The binder covers a surface of bacterial cytidine deaminase built mostly from loops, with a few helix and strand residues alongside. Prolines, aromatic rings and aliphatic side chains lie there among polar and charged groups.

The target sequence is: MTSNELLYEARTLVSRSYSPYSHFRVAAILEDADGNIYGGVNVENSSYGMTMCAERSAVFAAVAAGARTFSRMVIYSPDGPPVPCGACRQVLWEFCDSDFVITVASDGVPARDFRLGDLLPEAFQL

The starting binder is a nanobody: EVQLVESGGGLVQAGGSLRLSCVASGIKIENNQLAWYRQPPGNERDWVATIFGKILLYADSVKGRFTVSRDNAKNTLYLQMNSLEPEDTATYYCWDSDVQIWGQGTLVTVSS

This is the structural model for those sequences.
Amino acid sequence: MTSNELLYEARTLVSRSYSPYSHFRVAAILEDADGNIYGGVNVENSSYGMTMCAERSAVFAAVAAGARTFSRMVIYSPDGPPVPCGACRQVLWEFCDSDFVITVASDGVPARDFRLGDLLPEAFQL
Amino acid sequence: EVQLVESGGGLVQAGGSLRLSCVASGIKIENNQLAWYRQPPGNERDWVATIFGKILLYADSVKGRFTVSRDNAKNTLYLQMNSLEPEDTATYYCWDSDVQIWGQGTLVTVSS
């Protein structure tokens, strides 16, 4: 699918976000090597350690469907640029390499592409 | 209890500088993705800057004037604001995306 088609799917999905605490809505669309897509939204919890990011939700759905090789991810929020958190980057690193492209999109700002290798903290770049 | 508390706001003349602080408690911010947002009077909250590890991102409107940094020993996020303009007038909020928590905000007013 094209970047615009993946972004359209993320925009459609984001209304399903469960974000009653922060009001920061996020959706992610993950594409596998065969062109199949998997979606996820953030699911917040009153205990901060239990909140589940959209990116991880998408990866879990993809793995449960039998996908293990991924080509790209689009992350969208209408509430500001949704740069992946540390846990999400680590989960993506399990299945992806440093050249894996993550597109971060929001309303009113240009979309930005990041390579996964550029998002990892120094302590985790081995 | 997890909290982010901003401080350092105030009134400043155009061309001036301020340094904002965001002190975290109940979590360690060392490896977290942290950001500054601002809400101009009567407007929506706008993204300003993001820090994670060595990655620094800035909105085009503040690039070259604002610097985000952190001190892990003090568990504190900073925003150094230079060459302030009246358009920078807003309530500034600290955001931690790993725990998805906002601070309470600190008001910055830039007079012409």

All structures and binding outcomes here are a model's in silico predictions, not measurements. Numbering is sequential along each chain and follows no antibody scheme. Each step edits the parent, the best design so far.

Step 1, D98W in CDR3, scores below the parent. The binder's Asp98 rests against target Cys85 and hydrogen-bonds to the backbone of Gly86, whereas the variant has no reliable pose. Tryptophan is much larger and cannot accept a hydrogen bond as a carboxylate does, and either difference may matter.

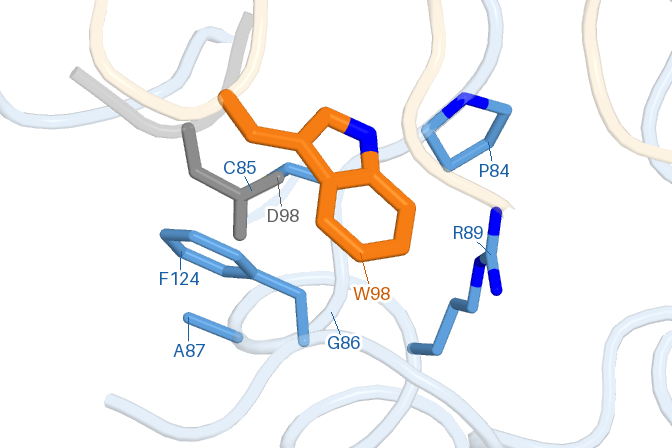
D98W beside target Cys85, Gly86 and Arg89, with the old side chain in gray, the new one in orange and target residues in blue. Here and below, any dashes link polar atoms that lie close in one sampled model; the text follows the consensus of the predictions, so the two can differ.

With I55V in CDR2, step 2 gives weaker predicted binding. Ile55 only grazes target Asp118 and Leu119, yet the variant cannot be placed with confidence. Valine is one carbon smaller, but such faint contacts do not readily explain the loss.

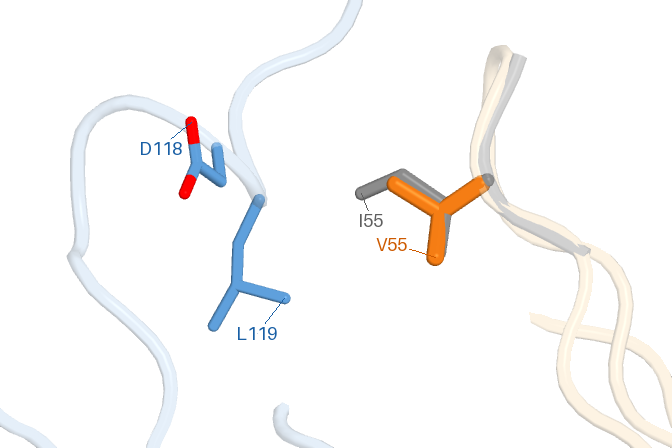
I55V laid onto the parent's pose, near target Asp118 and Leu119.

Step 3 makes K54I/I55H/L57N in CDR2 and underperforms in silico. Lys54 has no lasting partner, Ile55 is marginal, and Leu57 brushes target Val83, Arg112 and Phe114. No dependable pose emerges. Polar replacements at 55 and 57 may suit their partly nonpolar surroundings poorly, though the edits cannot be separated.

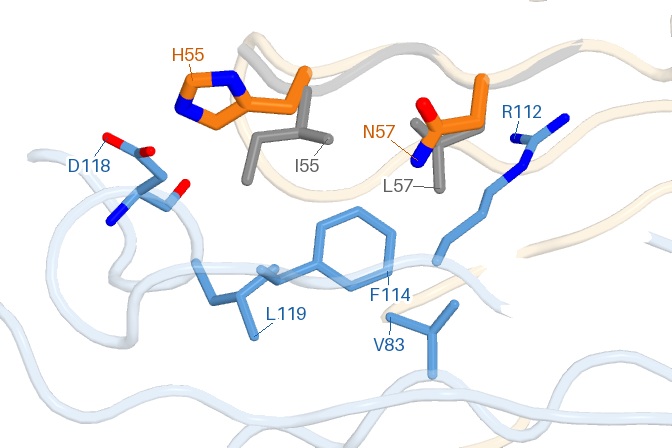
I55H and L57N overlaid on the parent's pose, with target Val83, Arg112, Phe114 and Leu119.

L57A/Y58L/V99W, in step 4, also scores below the parent. In CDR2, alanine shortens the lightly engaged Leu57, while Tyr58 has no steady contact to lose. In CDR3, a bulky ring replaces Val99, which lies against target Tyr48. Lost reach and crowding are both plausible, but the variant's placement is uncertain.

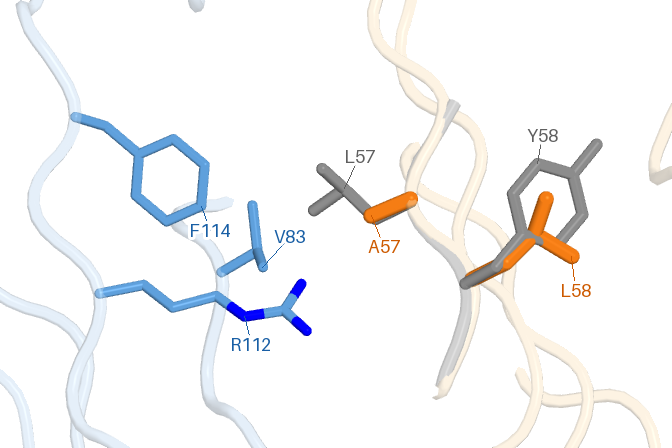
L57A and Y58L on the parent's pose, near target Val83, Arg112 and Phe114.

Predicted binding is weaker after step 5, W95H in CDR3. Trp95 lies against target Ser22 and Phe24, as does the binder's framework Trp102. The histidine variant finds no convincing pose, perhaps because its smaller, more polar ring covers the phenylalanine less well.

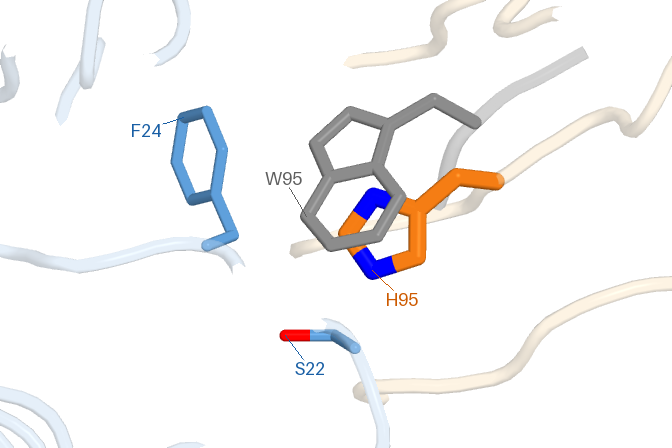
W95H beside target Ser22 and Phe24.

Step 6, L57M in CDR2, scores far above the parent. Where leucine only skims target Val83, Arg112 and Phe114, methionine settles against Pro81 and Val83. Its longer, unbranched chain probably reaches nonpolar surface that leucine cannot. The variant becomes the parent.

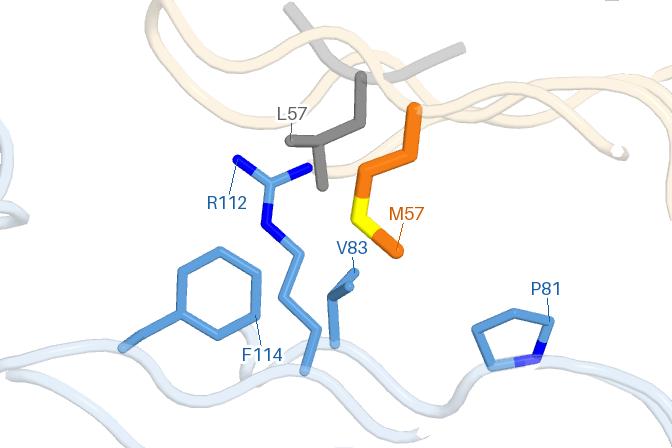
L57M among target Pro81, Val83, Arg112 and Phe114.

In step 7, Q100Y in CDR3 outperforms the parent in silico. Gln100 contacts target Thr51; tyrosine keeps that partner and adds Phe24, Val26 and Asn42. A broad ring with a polar tip seems well matched to this mixed patch. Tyr100 is carried forward with Met57.

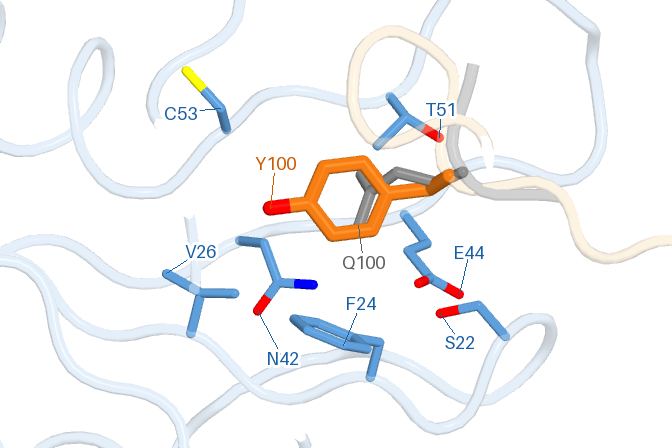
Q100Y with target Phe24, Val26, Asn42 and Thr51.

Step 8 puts G26N/I27V/Q33K into CDR1, and predicted binding is far weaker. In the parent, Gly26 grazes target Tyr48, Ile27 leans on it, and Gln33 meets target Val83. The variant has no trustworthy pose. Lost glycine flexibility, a shorter side chain at 27 or a charge beside Val83 could each contribute.

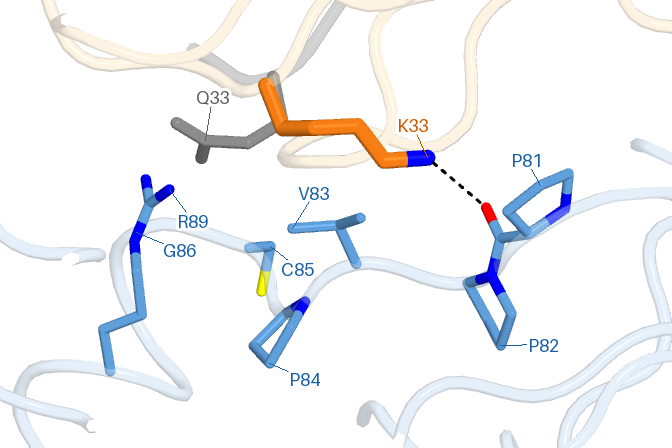
Q33K beside the target stretch from Pro81 to Gly86, and Arg89.

F52Y/D98T/Y100I, spanning CDR2 and CDR3 in step 9, scores far below the parent. Phe52 contacts target Val83, Pro84, Arg89, Phe114 and Leu119; in a shifted pose, Tyr52 meets Val83 and Cys85 and hydrogen-bonds to the Gly86 backbone. Thr98 gives up the aspartate's hold on Cys85 and Gly86, and Ile100 leaves the Phe24 patch for target Tyr48. New hydrogen bonds from binder Gln33 and Tyr37 to the target backbone apparently do not compensate.

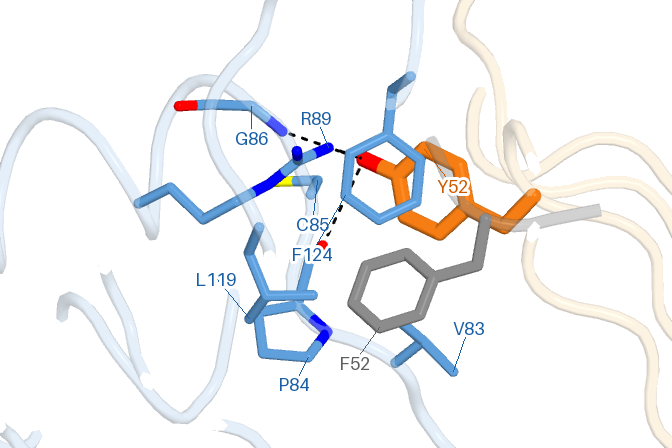
F52Y with target Val83, Cys85, Gly86, Arg89 and Leu119.

Step 10, I27Y/T50P/F52L in CDR1 and CDR2, underperforms in silico. Tyr27 retains the contact with target Tyr48, but Pro50 nearly loses the threonine's contact with Val83, and Leu52 keeps only Phe114. The binder shifts, moving its Gln33 from Val83 to Cys85 and Arg89 and taking its Tyr37 off Phe24. Thinner packing or proline's backbone constraint may be responsible.

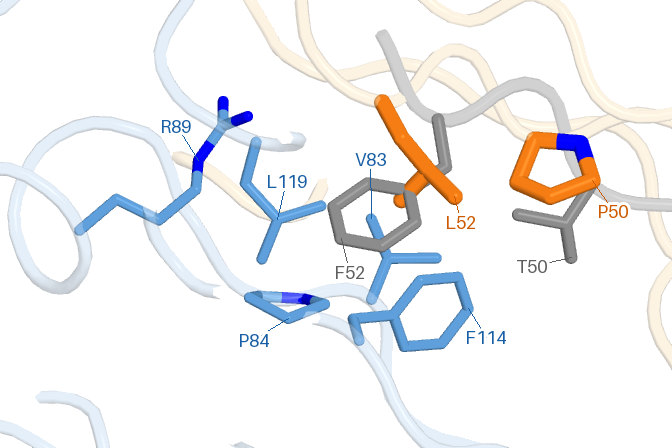
F52L and T50P near target Val83, Arg89, Phe114 and Leu119.

After I27R/V99P/Y100G in step 11, predicted binding is much weaker. Arginine brings a charge where Ile27 meets target Tyr48, proline restricts CDR3 where Val99 lightly touches the same ring, and glycine removes the side chain covering the Phe24 patch. With no reliable pose, the share of each edit is unknown.

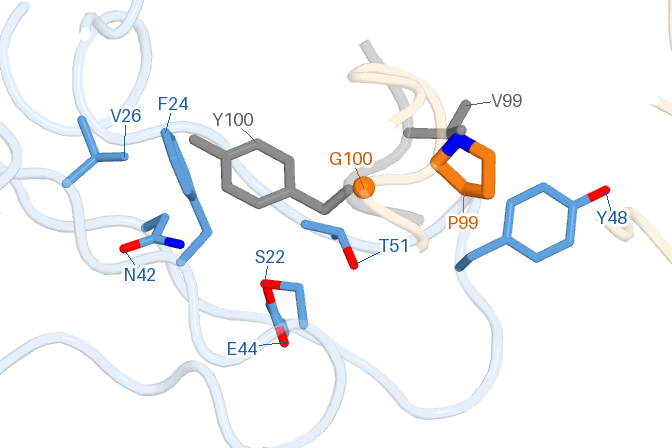
Y100G and V99P with target Phe24, Asn42, Tyr48 and Thr51.

Step 12 makes Y100L alone and scores far below the parent. Leucine holds none of the tyrosine's contacts, and as the pose shifts, binder Val2 and Ile27 come away from target Tyr48. Hydrophobicity alone appears insufficient at this CDR3 position, where tyrosine's reach and flat shape probably count.

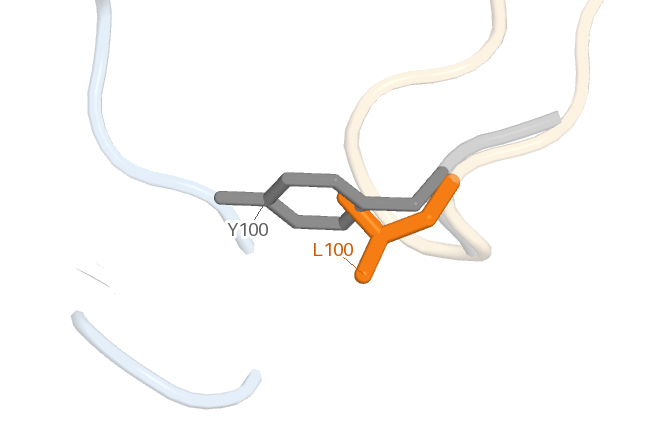
Y100L, with the parent laid onto the variant's pose.

Q33V in CDR1, step 13, scores about level with the parent. Valine contacts target Val83 just as glutamine does, suggesting that the amide is dispensable. Elsewhere, binder Ile101 gains Tyr48, while Thr50 loses Val83 and Phe52 loses Pro84. The parent keeps Gln33.

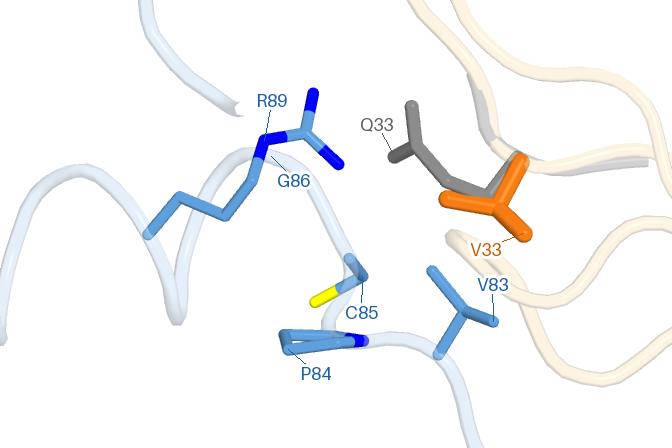
Q33V beside target Val83, Pro84 and Cys85.

Step 14 edits all three CDRs with G26N/I55S/S97W, and the variant greatly underperforms in silico. Asn26 loses a faint touch on target Tyr48. Ile55, which in this parent rests on Phe114, becomes a serine that hydrogen-bonds to Arg112. Ser97 only grazes Val83 and Cys85, whereas tryptophan spreads over Phe24, Val26, Pro82 and Val83. The added contacts do not explain the outcome, though lost Phe114 packing or strain around the large ring might.

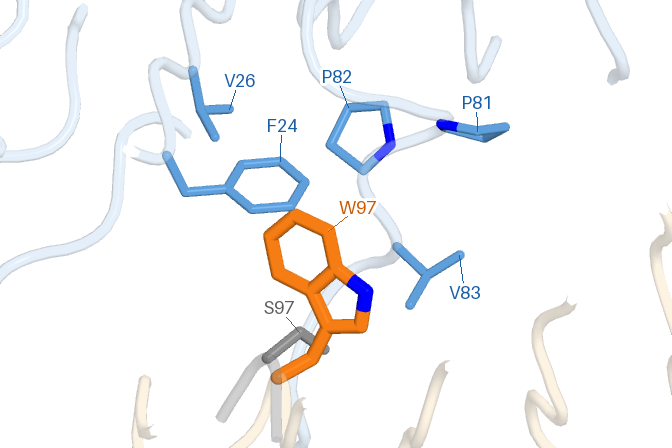
S97W among target Phe24, Val26, Pro82 and Val83.

Predicted binding is far weaker with Q33T/W95N/Y100R in step 15. Threonine alters the CDR1 contact with target Val83, while both CDR3 rings that meet Phe24 give way to polar or charged groups. The variant cannot be confidently placed. The result agrees with the single edits at 95 and 100, without isolating a cause.

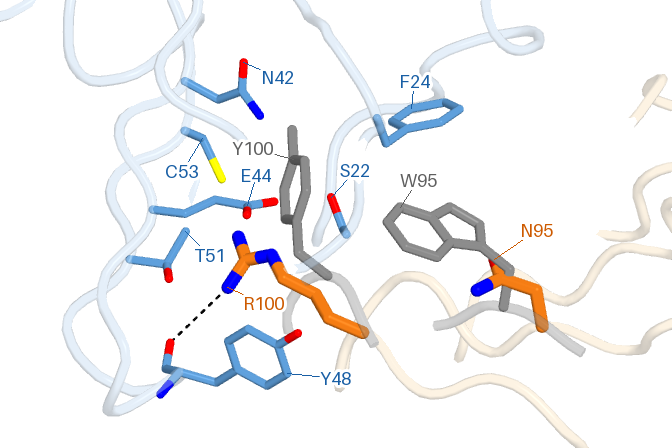
Y100R and W95N near target Ser22, Phe24, Asn42 and Thr51.

Step 16, Q33V/F52V/G53L in CDR1 and CDR2, scores above the parent. Val33 keeps the contact with target Val83. Val52 surrenders the phenylalanine's broad packing, but Leu53 reaches Leu119, Leu120 and Pro121, where glycine had no steady partner. The backbone of binder Asn31 also gains a hydrogen bond to Arg89, Met57 adds Arg112 and Tyr100 adds Ser22, while Ile27 and Thr50 lose their packing. Since Q33V alone is neutral, the CDR2 pair is the likelier source of the gain, perhaps by moving nonpolar bulk onto a nonpolar loop. All three edits are kept.

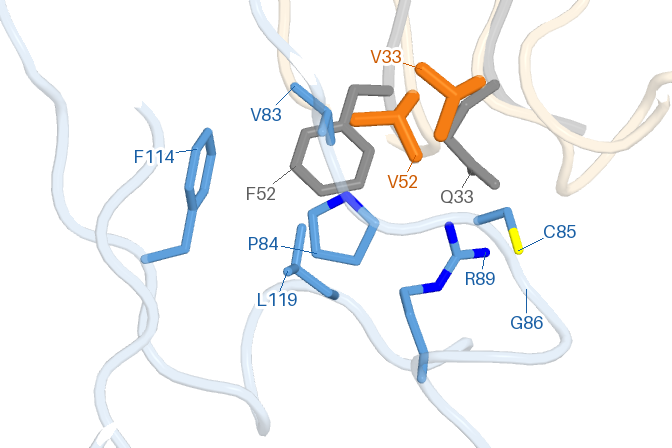
F52V and Q33V with target Val83, Arg89, Phe114 and Leu119.

The best design overall carries Q33V/F52V/G53L/L57M/Q100Y. Its interface is modelled with confidence, and its predicted binding is far stronger than that of the starting nanobody.

Its sequence is: EVQLVESGGGLVQAGGSLRLSCVASGIKIENNVLAWYRQPPGNERDWVATIVLKILMYADSVKGRFTVSRDNAKNTLYLQMNSLEPEDTATYYCWDSDVYIWGQGTLVTVSS

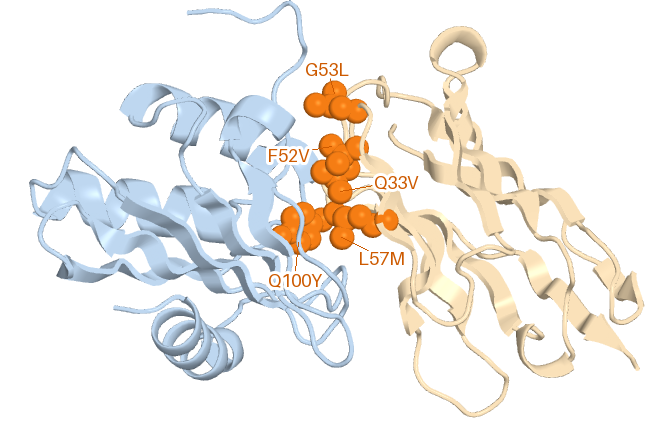
The final complex, with the target in pale blue, the binder in pale orange and side chains that differ from the start as orange spheres.

On this target, the predictions favor aromatic cover around Ser22 and Phe24. The binder supplies it through Trp95 and Tyr100, both supported by single edits, together with framework Tyr37 and Trp102. They also favor nonpolar side chains of suitable reach: flexible Met57 against target Val83 and Arg112, Ile55 against Phe114, and Leu53, in company with a smaller Val52, against Leu119 to Pro121. Binder position 33 accepts glutamine or valine beside Val83, Trp47 covers target Pro81 and Val109, and Val2 and Val99 meet target Tyr48.

The favored hydrogen bonds all involve a backbone partner: binder Asp98 to the main chain of Gly86, binder Trp102 to that of Ser22, and the main chain of binder Asn31 to Arg89. The predictions argue against histidine at 95, leucine at 100, tryptophan at 98 and valine at 55, and less directly against polar replacements at 55 and 57 or a positive charge at 27 or 33. Extra contacts alone do not ensure stronger predicted binding; the favored designs add packing while keeping the aromatic cluster and Asp98 in place.